What a bacterial pyrophosphatase surface asks of a small helical binder

The target is a bacterial inorganic pyrophosphatase, an enzyme that splits pyrophosphate into two phosphates.

Target sequence: MPDQTVTAGKDAPEVVNVIIEIQKGGGRNKYETDKTTGLRILDRVNATTLGYPTDYGYVPQTLCEDGDPLDALLVIDEPIAHGTLVPARPIGVLYMIDDGEGDEKLICVPKDDISKDHIKTVDDLEPHFKKKVEYFYAHVKDWKNNWQGVKVEFKGWGGPDEAKKIIQESIKRVGE

The site pairs a helix with neighboring loops. The helix offers two lysines (K131, K132), then a largely aromatic stretch: Y135, F136, H139, V140 and W143, with D142 among them. The loops add K24 and G25, the run from T48 to P53, and E126 and H128. A binder therefore meets positive charge, greasy surface and exposed backbone close together.

The binder is a 66-residue, three-helix miniprotein. Its starting pose is too uncertain for any contacts to be read.

Starting binder: GEEEKKERVKELDKLIYLFVFEDPESEEAKELLKKFGVEGITDQDEAFDFVFDLLDENPEYEKYRQ

The predicted pose of the binder on its target:
Amino acid sequence: MPDQTVTAGKDAPEVVNVIIEIQKGGGRNKYETDKTTGLRILDRVNATTLGYPTDYGYVPQTLCEDGDPLDALLVIDEPIAHGTLVPARPIGVLYMIDDGEGDEKLICVPKDDISKDHIKTVDDLEPHFKKKVEYFYAHVKDWKNNWQGVKVEFKGWGGPDEAKKIIQESIKRVGE
Amino acid sequence: GEEEKKERVKELDKLIYLFVFEDPESEEAKELLKKFGVEGITDQDEAFDFVFDLLDENPEYEKYRQ
Repeated sequence: MPDQTVTAGKDAPEVVNVIIEIQKGGGRNKYETDKTTGLRILDRVNATTLGYPTDYGYVPQTLCEDGDPLDALLVIDEPIAHGTLVPARPIGVLYMIDDGEGDEKLICVPKDDISKDHIKTVDDLEPHFKKKVEYFYAHVKDWKNNWQGVKVEFKGWGGPDEAKKIIQESIKRVGE
Repeated sequence: GEEEKKERVKELDKLIYLFVFEDPESEEAKELLKKFGVEGITDQDEAFDFVFDLLDENPEYEKYRQ
């Protein structure tokens, strides 16, 4: 069961809590957290073995326009176990349209990983980070004999200020 | 020439296909890596690093990608 006392973070939007759902790499399975029971559920089995480019999860007690919590990509060296709460510092946001609906992906680094203190924006990450993330979302649903899936449009990358604004809006929306 | 560049782009696409849908340690994947002058890549992340580095070094290849 989701813990109702777990917030987006007392220092949001500068530091947000990210709950890990899927580890970097991974297999074909997309896992989600059932918001009613807190159980890990299997959302779908993808045709590809295309691995997640980062750890992936959500910010608790946030709400996006599509009715789901804000999704987060957490850049980390070693995958973190499912269900772990990680205090994270936003460094950017990816804007995309997935199957006709707007979809924002927050990009974060762990607050307590001092090896990443120099990373302020997504552009401070490894040179191909953006291309790898875009390739992943463009192709993760593709089939073996047809590189066509749900249509995804990439609308751009925002910096940390844009990310913080998205976080604030998603927190506020919960109270509305 | 143009035909050689087209073939090289097809080979890069095939390499990614093998790493995503098939066995990255297959003989076909190993032969493609060897043809590009690299060996020992079995990880998707490393394969993407290689492919994207190569495309960055050869921006003219983008006109042959689909």

Structures and binding effects here all come from prediction models, not from laboratory tests, so whether any of these designs really binds is unknown. Each step below modifies the best design so far, the baseline.

1. Is the pair I to L at position 16 and D to M at position 56 harmful or helpful to the complex with the target? Harmful, the model predicts, so the baseline stays. I16 is on the binder's first helix and D56 on its third. Neither has a readable contact before or after, so the poses don't explain the result. One inference is that losing D56's negative charge suits a lysine-bearing site poorly.

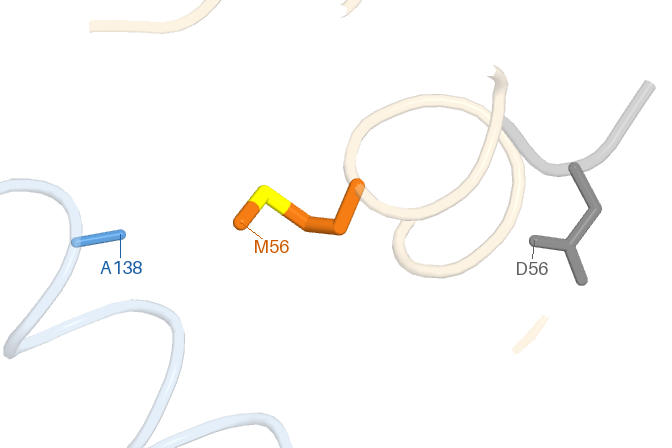
D to M at position 56, with the old side chain in gray, the new one in orange and the target's A138 in blue. These views use one predicted model apiece and draw its polar contacts as dashes; a bond that most other predictions lack is treated as absent in the text.

2. Do I to V at position 16 and D to W at position 45 compromise recognition of the target? No, predicted recognition is about the same, and the baseline is kept. In the variant's pose, binder V16 rests on the target's Y135. W45, on the third helix, covers L50, P53, K132 and Y135 and hydrogen-bonds to the backbone of G51. Those contacts bring no predicted gain, perhaps because tryptophan gives up an acidic charge near lysine.

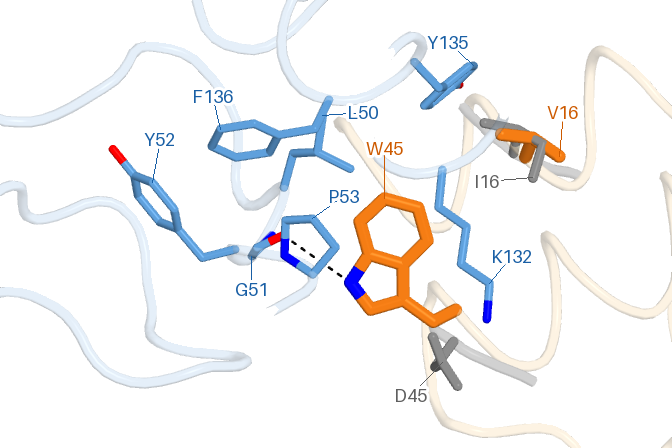
D to W at position 45 and I to V at position 16, beside the target's L50, G51, Y52, P53, K132, Y135 and F136.

3. How should the variant with D to Y at position 13 and F to S at position 21 be ranked against the baseline in binding the target? Above it, by prediction, and it becomes the new baseline. Both positions are on the first helix. Yet Y13 makes no lasting contact with the target, and S21 only grazes T49. The direct contacts do not explain the gain, and neither substitution can be credited alone.

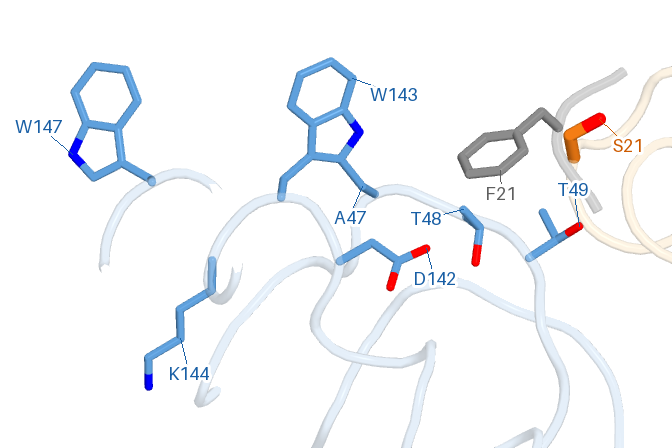
F to S at position 21, near the target's T48, T49, D142, W143 and W147.

4. What is the predicted consequence of V to L at position 20, E to I at position 22 and Q to V at position 44 for target engagement? Much weaker engagement, so the baseline stands. There, V20's backbone hydrogen-bonds with T49 and L50 while its side chain sits against L50. Q44, on the third helix, hydrogen-bonds to the backbone of T49 and G51. E22 has no steady contact. The variant's pose is unreadable. Valine at 44 cannot make a side-chain hydrogen bond, which may be part of the loss.

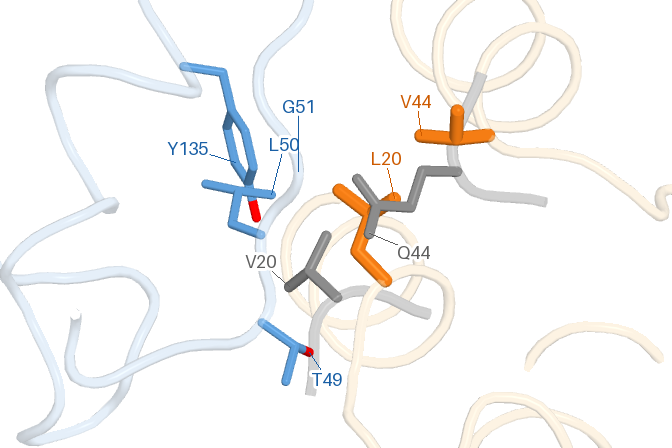
V to L at position 20 and Q to V at position 44, with the target's T49, L50, G51 and Y135.

5. Does the variant with F to L at position 19, V to F at position 20 and F to Y at position 48 represent an improvement in binding to the target? No, the model expects a regression, and the baseline is unchanged. In it, F19 brushes T49, V20 holds the T49 and L50 loop, and F48, on the third helix, lies on K132 and Y135. None of these contacts can be read in the variant. Phenylalanine is much bulkier than valine, so crowding at position 20 is a reasonable suspicion, though not an isolated one.

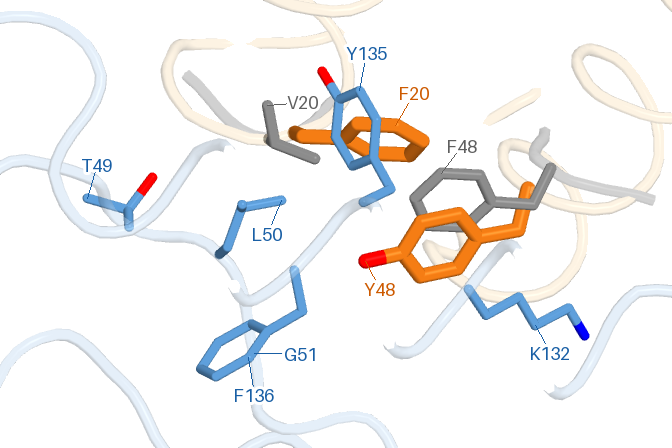
V to F at position 20 and F to Y at position 48, with the target's T49, L50, G51, K132, Y135 and F136.

6. Are I to V at position 16 and E to M at position 22 harmful or helpful to the complex? Harmful, by prediction, and the baseline remains. I16 packs against the target's Y135, while E22, in the loop after the first helix, has no steady contact. The variant yields no dependable pose. Valine is smaller than isoleucine and may cover Y135 less well, but the change at 22 could equally be responsible.

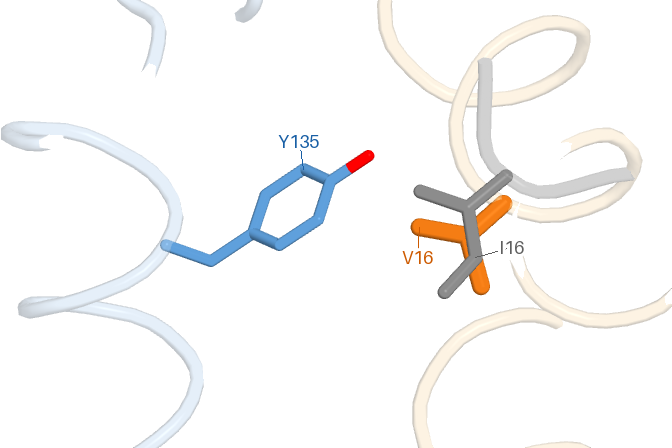
I to V at position 16, beside the target's Y135.

7. Do D to V at position 49 and D to P at position 56 compromise recognition of the target? Yes, severely, according to the prediction, so the baseline is retained. Both aspartates are on the third helix: D49 forms a salt bridge with K132, despite having the like-charged E126 nearby, and D56 forms one with K131. Neither replacement can carry such a bridge, and proline also tends to disrupt helices. Either effect could underlie the loss.

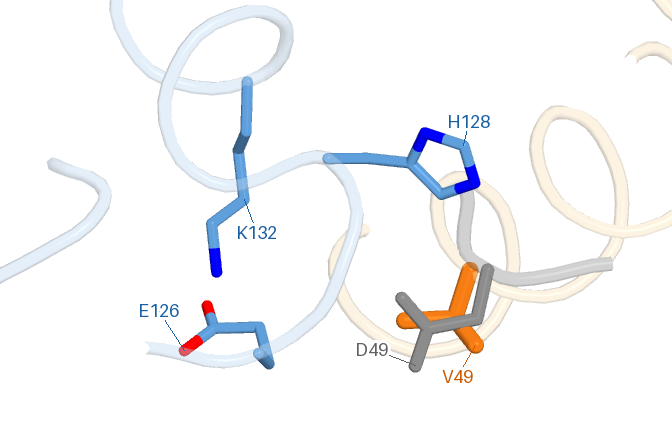
D to V at position 49, with the target's E126, H128 and K132.

8. How should the variant with G to S at position 1, S to F at position 21 and E to D at position 22 be ranked against the baseline? Above it, the model predicts, and it is carried forward. S21 only grazed T49; F21 reaches L50, Y135, F136, H139 and V140, and its backbone hydrogen-bonds to T48. D22 lightly touches T48 and T49, and position 1 stays clear of the target. V20 and Q44 now both pack on G51, although V20 leaves L50 and D53 loses a backbone hydrogen bond to H128. An aromatic side chain plausibly suits this greasy patch, but the three changes came together.

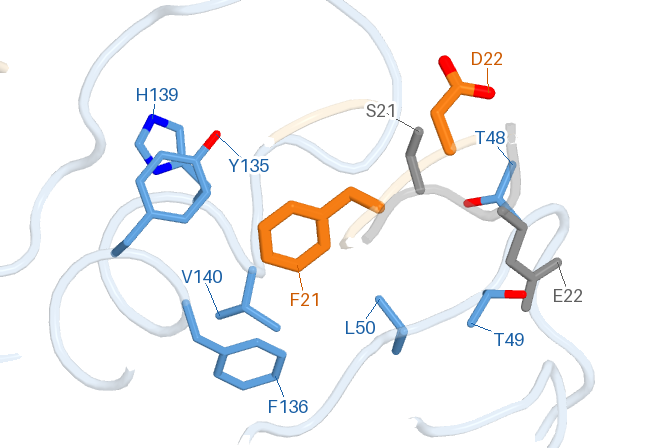
S to F at position 21 and E to D at position 22, with the target's T48, T49, L50, Y135, F136, H139 and V140.

9. What is the predicted consequence of Y to L at position 17 and F to Y at position 52 for target engagement? Much weaker engagement; the baseline stays. Y17, on the first helix, packs on the target's W147, and its backbone hydrogen-bonds to Y135. L17 merely grazes Y135. On the third helix, Y52 keeps F52's contacts with H128 and K131. F21 also loses its backbone hydrogen bond to T48. The visible losses point toward position 17, where leucine lacks an aromatic ring, but do not prove it.

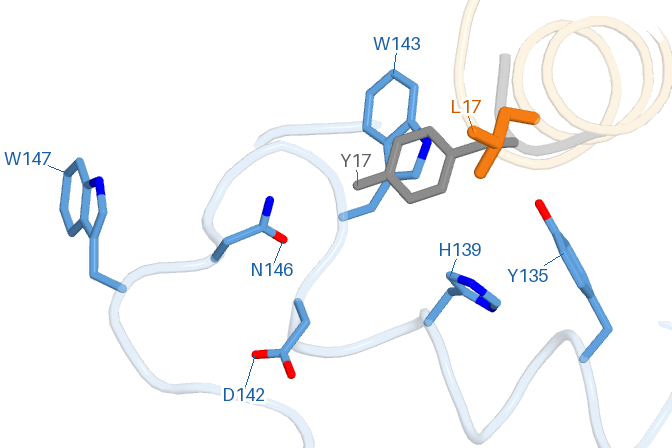
Y to L at position 17, near the target's Y135, H139, D142, W143, N146 and W147.

10. Does the variant with L to I at position 15 and V to L at position 20 represent an improvement in binding? No, the prediction is a large regression, and the baseline holds. L15 has no steady target contact, whereas V20 packs on G51 and shares a backbone-to-backbone hydrogen bond with it. The variant's contacts cannot be read. Leucine is larger than valine, so a tight fit against G51 may be upset.

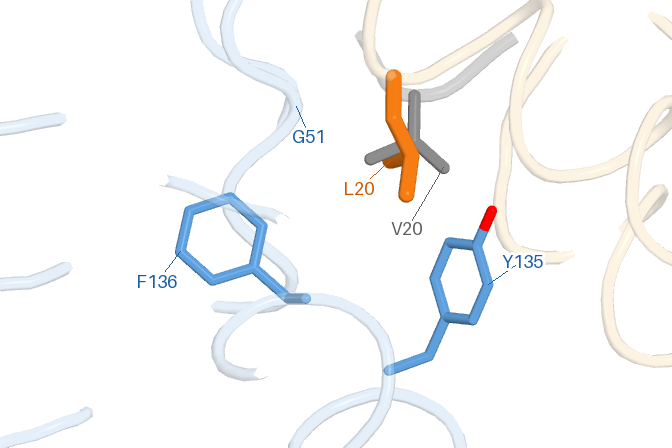
V to L at position 20, laid onto the earlier design's pose, with the target's G51, Y135 and F136.

11. Are L to M at position 18 and F to L at position 36 harmful or helpful to the complex? Helpful, by prediction, and both are carried forward. M18 is on the first helix and L36 on the second, and neither position has a steady contact with the target before or after. The interface contacts therefore offer no explanation. An effect on the binder's own packing is possible, but contacts with the target cannot show it.

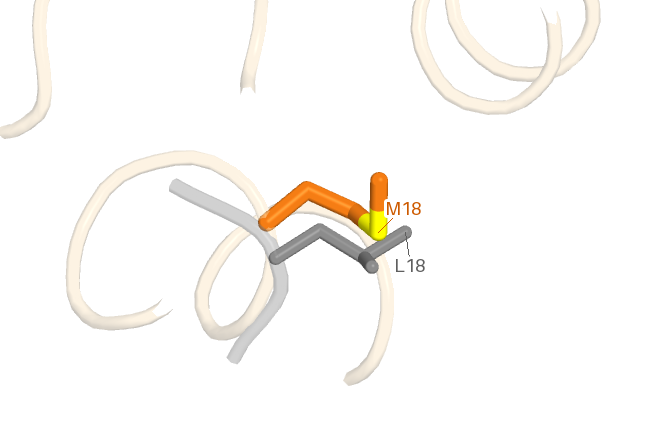
L to M at position 18, with no target residue close enough to be drawn.

12. Does F to A at position 48 compromise recognition of the target? No, predicted recognition improves, and the variant becomes the baseline. This substitution stands alone, so the effect belongs to it. On the third helix, F48 packs on K132 and Y135; A48 keeps only K132. Fewer contacts with a better prediction suggests that the large ring was crowding its surroundings, though that remains an inference.

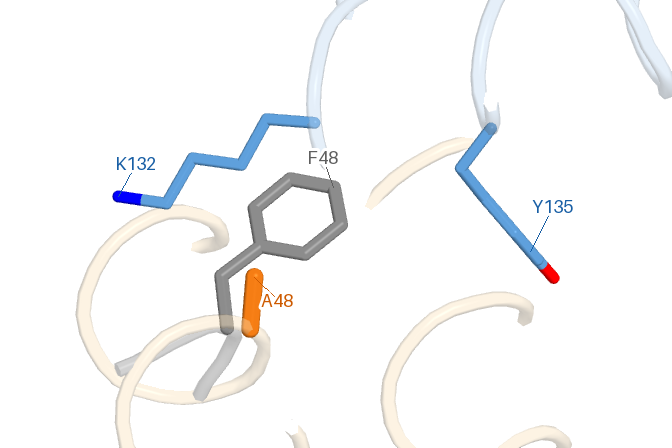
F to A at position 48, beside the target's K132 and Y135.

13. How should the variant with D to N at position 22 and D to A at position 53 be ranked against the baseline? Far below it, the model predicts, so nothing changes. D22 lightly touches T48 and T49, and N22 loses that. D53, on the third helix, hydrogen-bonds to H128, while A53 only brushes it. Alanine has no polar group to replace that bond, a likely contributor, although both substitutions also remove negative charge.

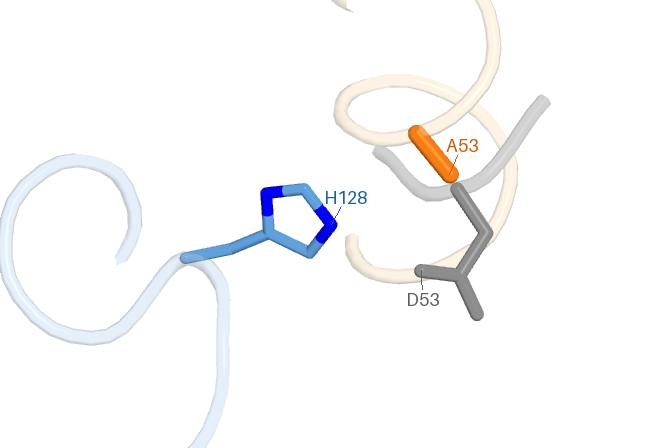
D to A at position 53, beside the target's H128.

14. What is the predicted consequence of Y to A at position 13, D to S at position 22 and Q to Y at position 44 for target engagement? Much weaker engagement, and the baseline is kept. Y13 now packs on Y135, D22 skims T48 and T49, and Q44 packs on G51 and hydrogen-bonds to its backbone. The variant has no trustworthy pose. Alanine is too small to replace Y13's ring, and tyrosine is far bulkier than glutamine, so either end could be at fault.

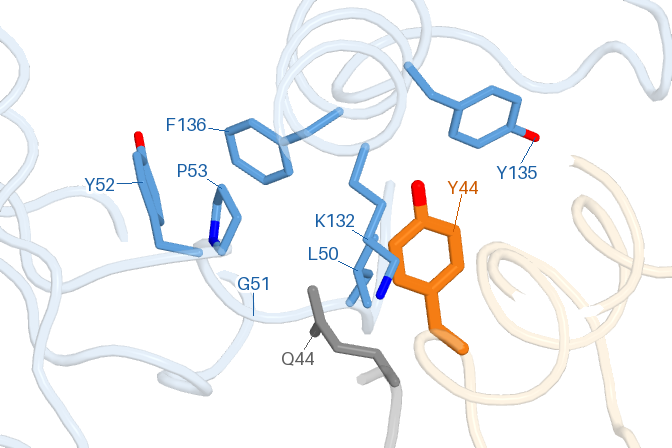
Q to Y at position 44, with the target's L50, G51, Y52, P53, K132, Y135 and F136.

15. Does the variant with F to H at position 19, F to I at position 21 and D to E at position 53 represent an improvement in binding? No, it is a large predicted regression, and the baseline remains. F21 packs on L50, Y135, F136, H139, V140 and W143, F19 grazes T49, and D53 bonds to H128. None of this can be read in the variant. Isoleucine is greasy but lacks an aromatic ring, which may matter most in so aromatic a pocket.

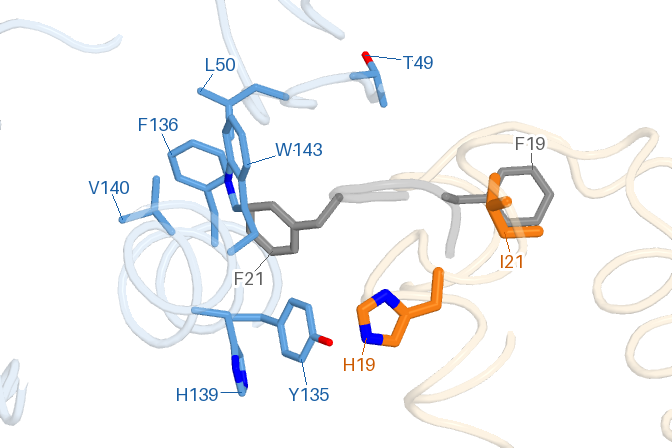
F to I at position 21 and F to H at position 19, laid onto the earlier design's pose, with the target's T49, L50, Y135, F136, H139, V140 and W143.

16. Are Y to H at position 13, F to Y at position 21 and D to M at position 53 harmful or helpful to the complex? Strongly harmful, by prediction, so the baseline stands. The same F21 pocket, D53's bond to H128 and Y13's packing on Y135 are all at stake, and no variant contact is readable. Y21 keeps the ring but adds a polar hydroxyl, which may fit a greasy pocket poorly. Methionine at 53 also lacks aspartate's charge.

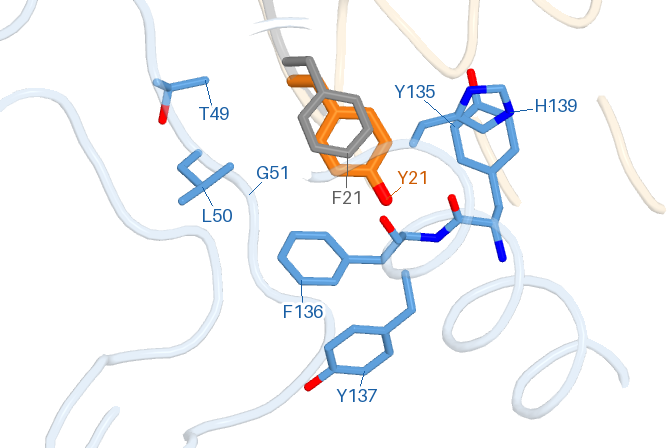
F to Y at position 21, laid onto the earlier design's pose, with the target's T49, L50, G51, Y135, F136, Y137 and H139.

17. Do V to T at position 20 and F to L at position 52 compromise recognition of the target? Yes, badly, the model predicts, and the baseline is unchanged. V20 packs on G51 and F136 and pairs with G51 through its backbone; F52 packs on H128, K131 and K132. The variant's pose is unresolved. Threonine is close to valine in size but more polar, and leucine lacks phenylalanine's ring. Either difference might contribute.

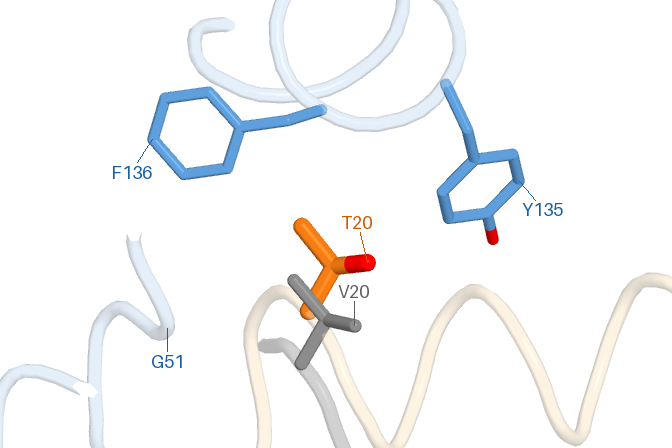
V to T at position 20, laid onto the earlier design's pose, with the target's G51, Y135 and F136.

18. How should the variant with I to K at position 16, Y to H at position 17 and Q to R at position 44 be ranked against the baseline? Far below it, by prediction, so the baseline is kept. I16 packs on Y135, Y17 grazes Y135, D142 and W143, and Q44 holds G51. No contact survives in readable form. Lysine and arginine add positive charge to a binder facing K24, K131 and K132, a plausible source of repulsion.

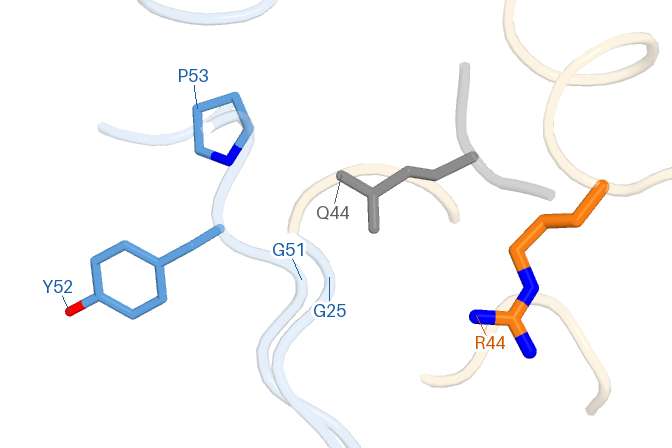
Q to R at position 44, laid onto the earlier design's pose, with the target's G25, G51, Y52 and P53.

The overall best is the design from step 12, predicted to be far better than the start. It carries Y13, M18, D22, L36 and A48, plus S1; position 21 has returned to its original phenylalanine.

Final binder: SEEEKKERVKELYKLIYMFVFDDPESEEAKELLKKLGVEGITDQDEAADFVFDLLDENPEYEKYRQ

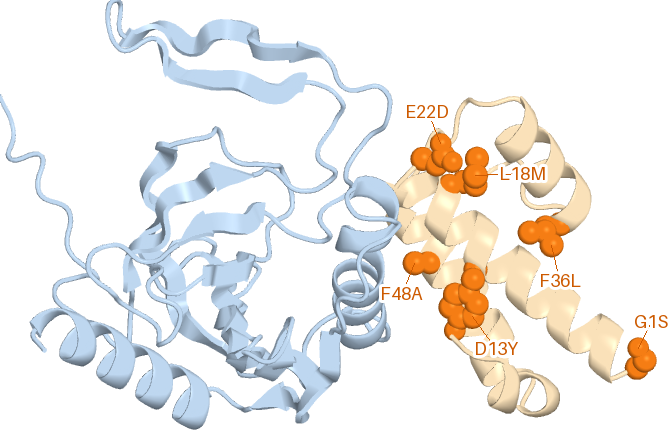
The whole final complex, with the target in pale blue, the binder in pale orange and the side chains that differ from the start as orange spheres.

What does this target want from a binder? On the first helix, the predictions favor a greasy face. V20 sits against G51 and F136, and every variant with leucine, phenylalanine or threonine there fared worse, always alongside other changes. F21 fills the pocket from L50 to W143. Isoleucine and tyrosine came with large losses, yet serine came with an early gain, so its value may depend on the rest of the design. I16 and Y13 support it by packing on Y135, and keeping Y17 also looks prudent.

On the third helix, the predictions favor short acids facing the target's basic residues: D49 toward K132 and D53 toward H128. D45 faces K24 and K132 too, though an early variant with tryptophan there came out level. Alanine, glutamate and methionine at 53 all appeared in much weaker variants. Q44 should keep its side-chain hydrogen bond to G51's backbone; valine, tyrosine and arginine all accompanied large losses. F52 covers H128 and the lysines, and its replacements fared badly too, though never alone. Position 48 gives the cleanest lesson: small alanine is predicted to beat phenylalanine.

What the predictions advise against is added positive charge near the lysines, lost acids at 49 and 53, and bulk at positions 20 and 48. The final model still places binder R65 near the target's K131, a like-charged pairing that no step tested.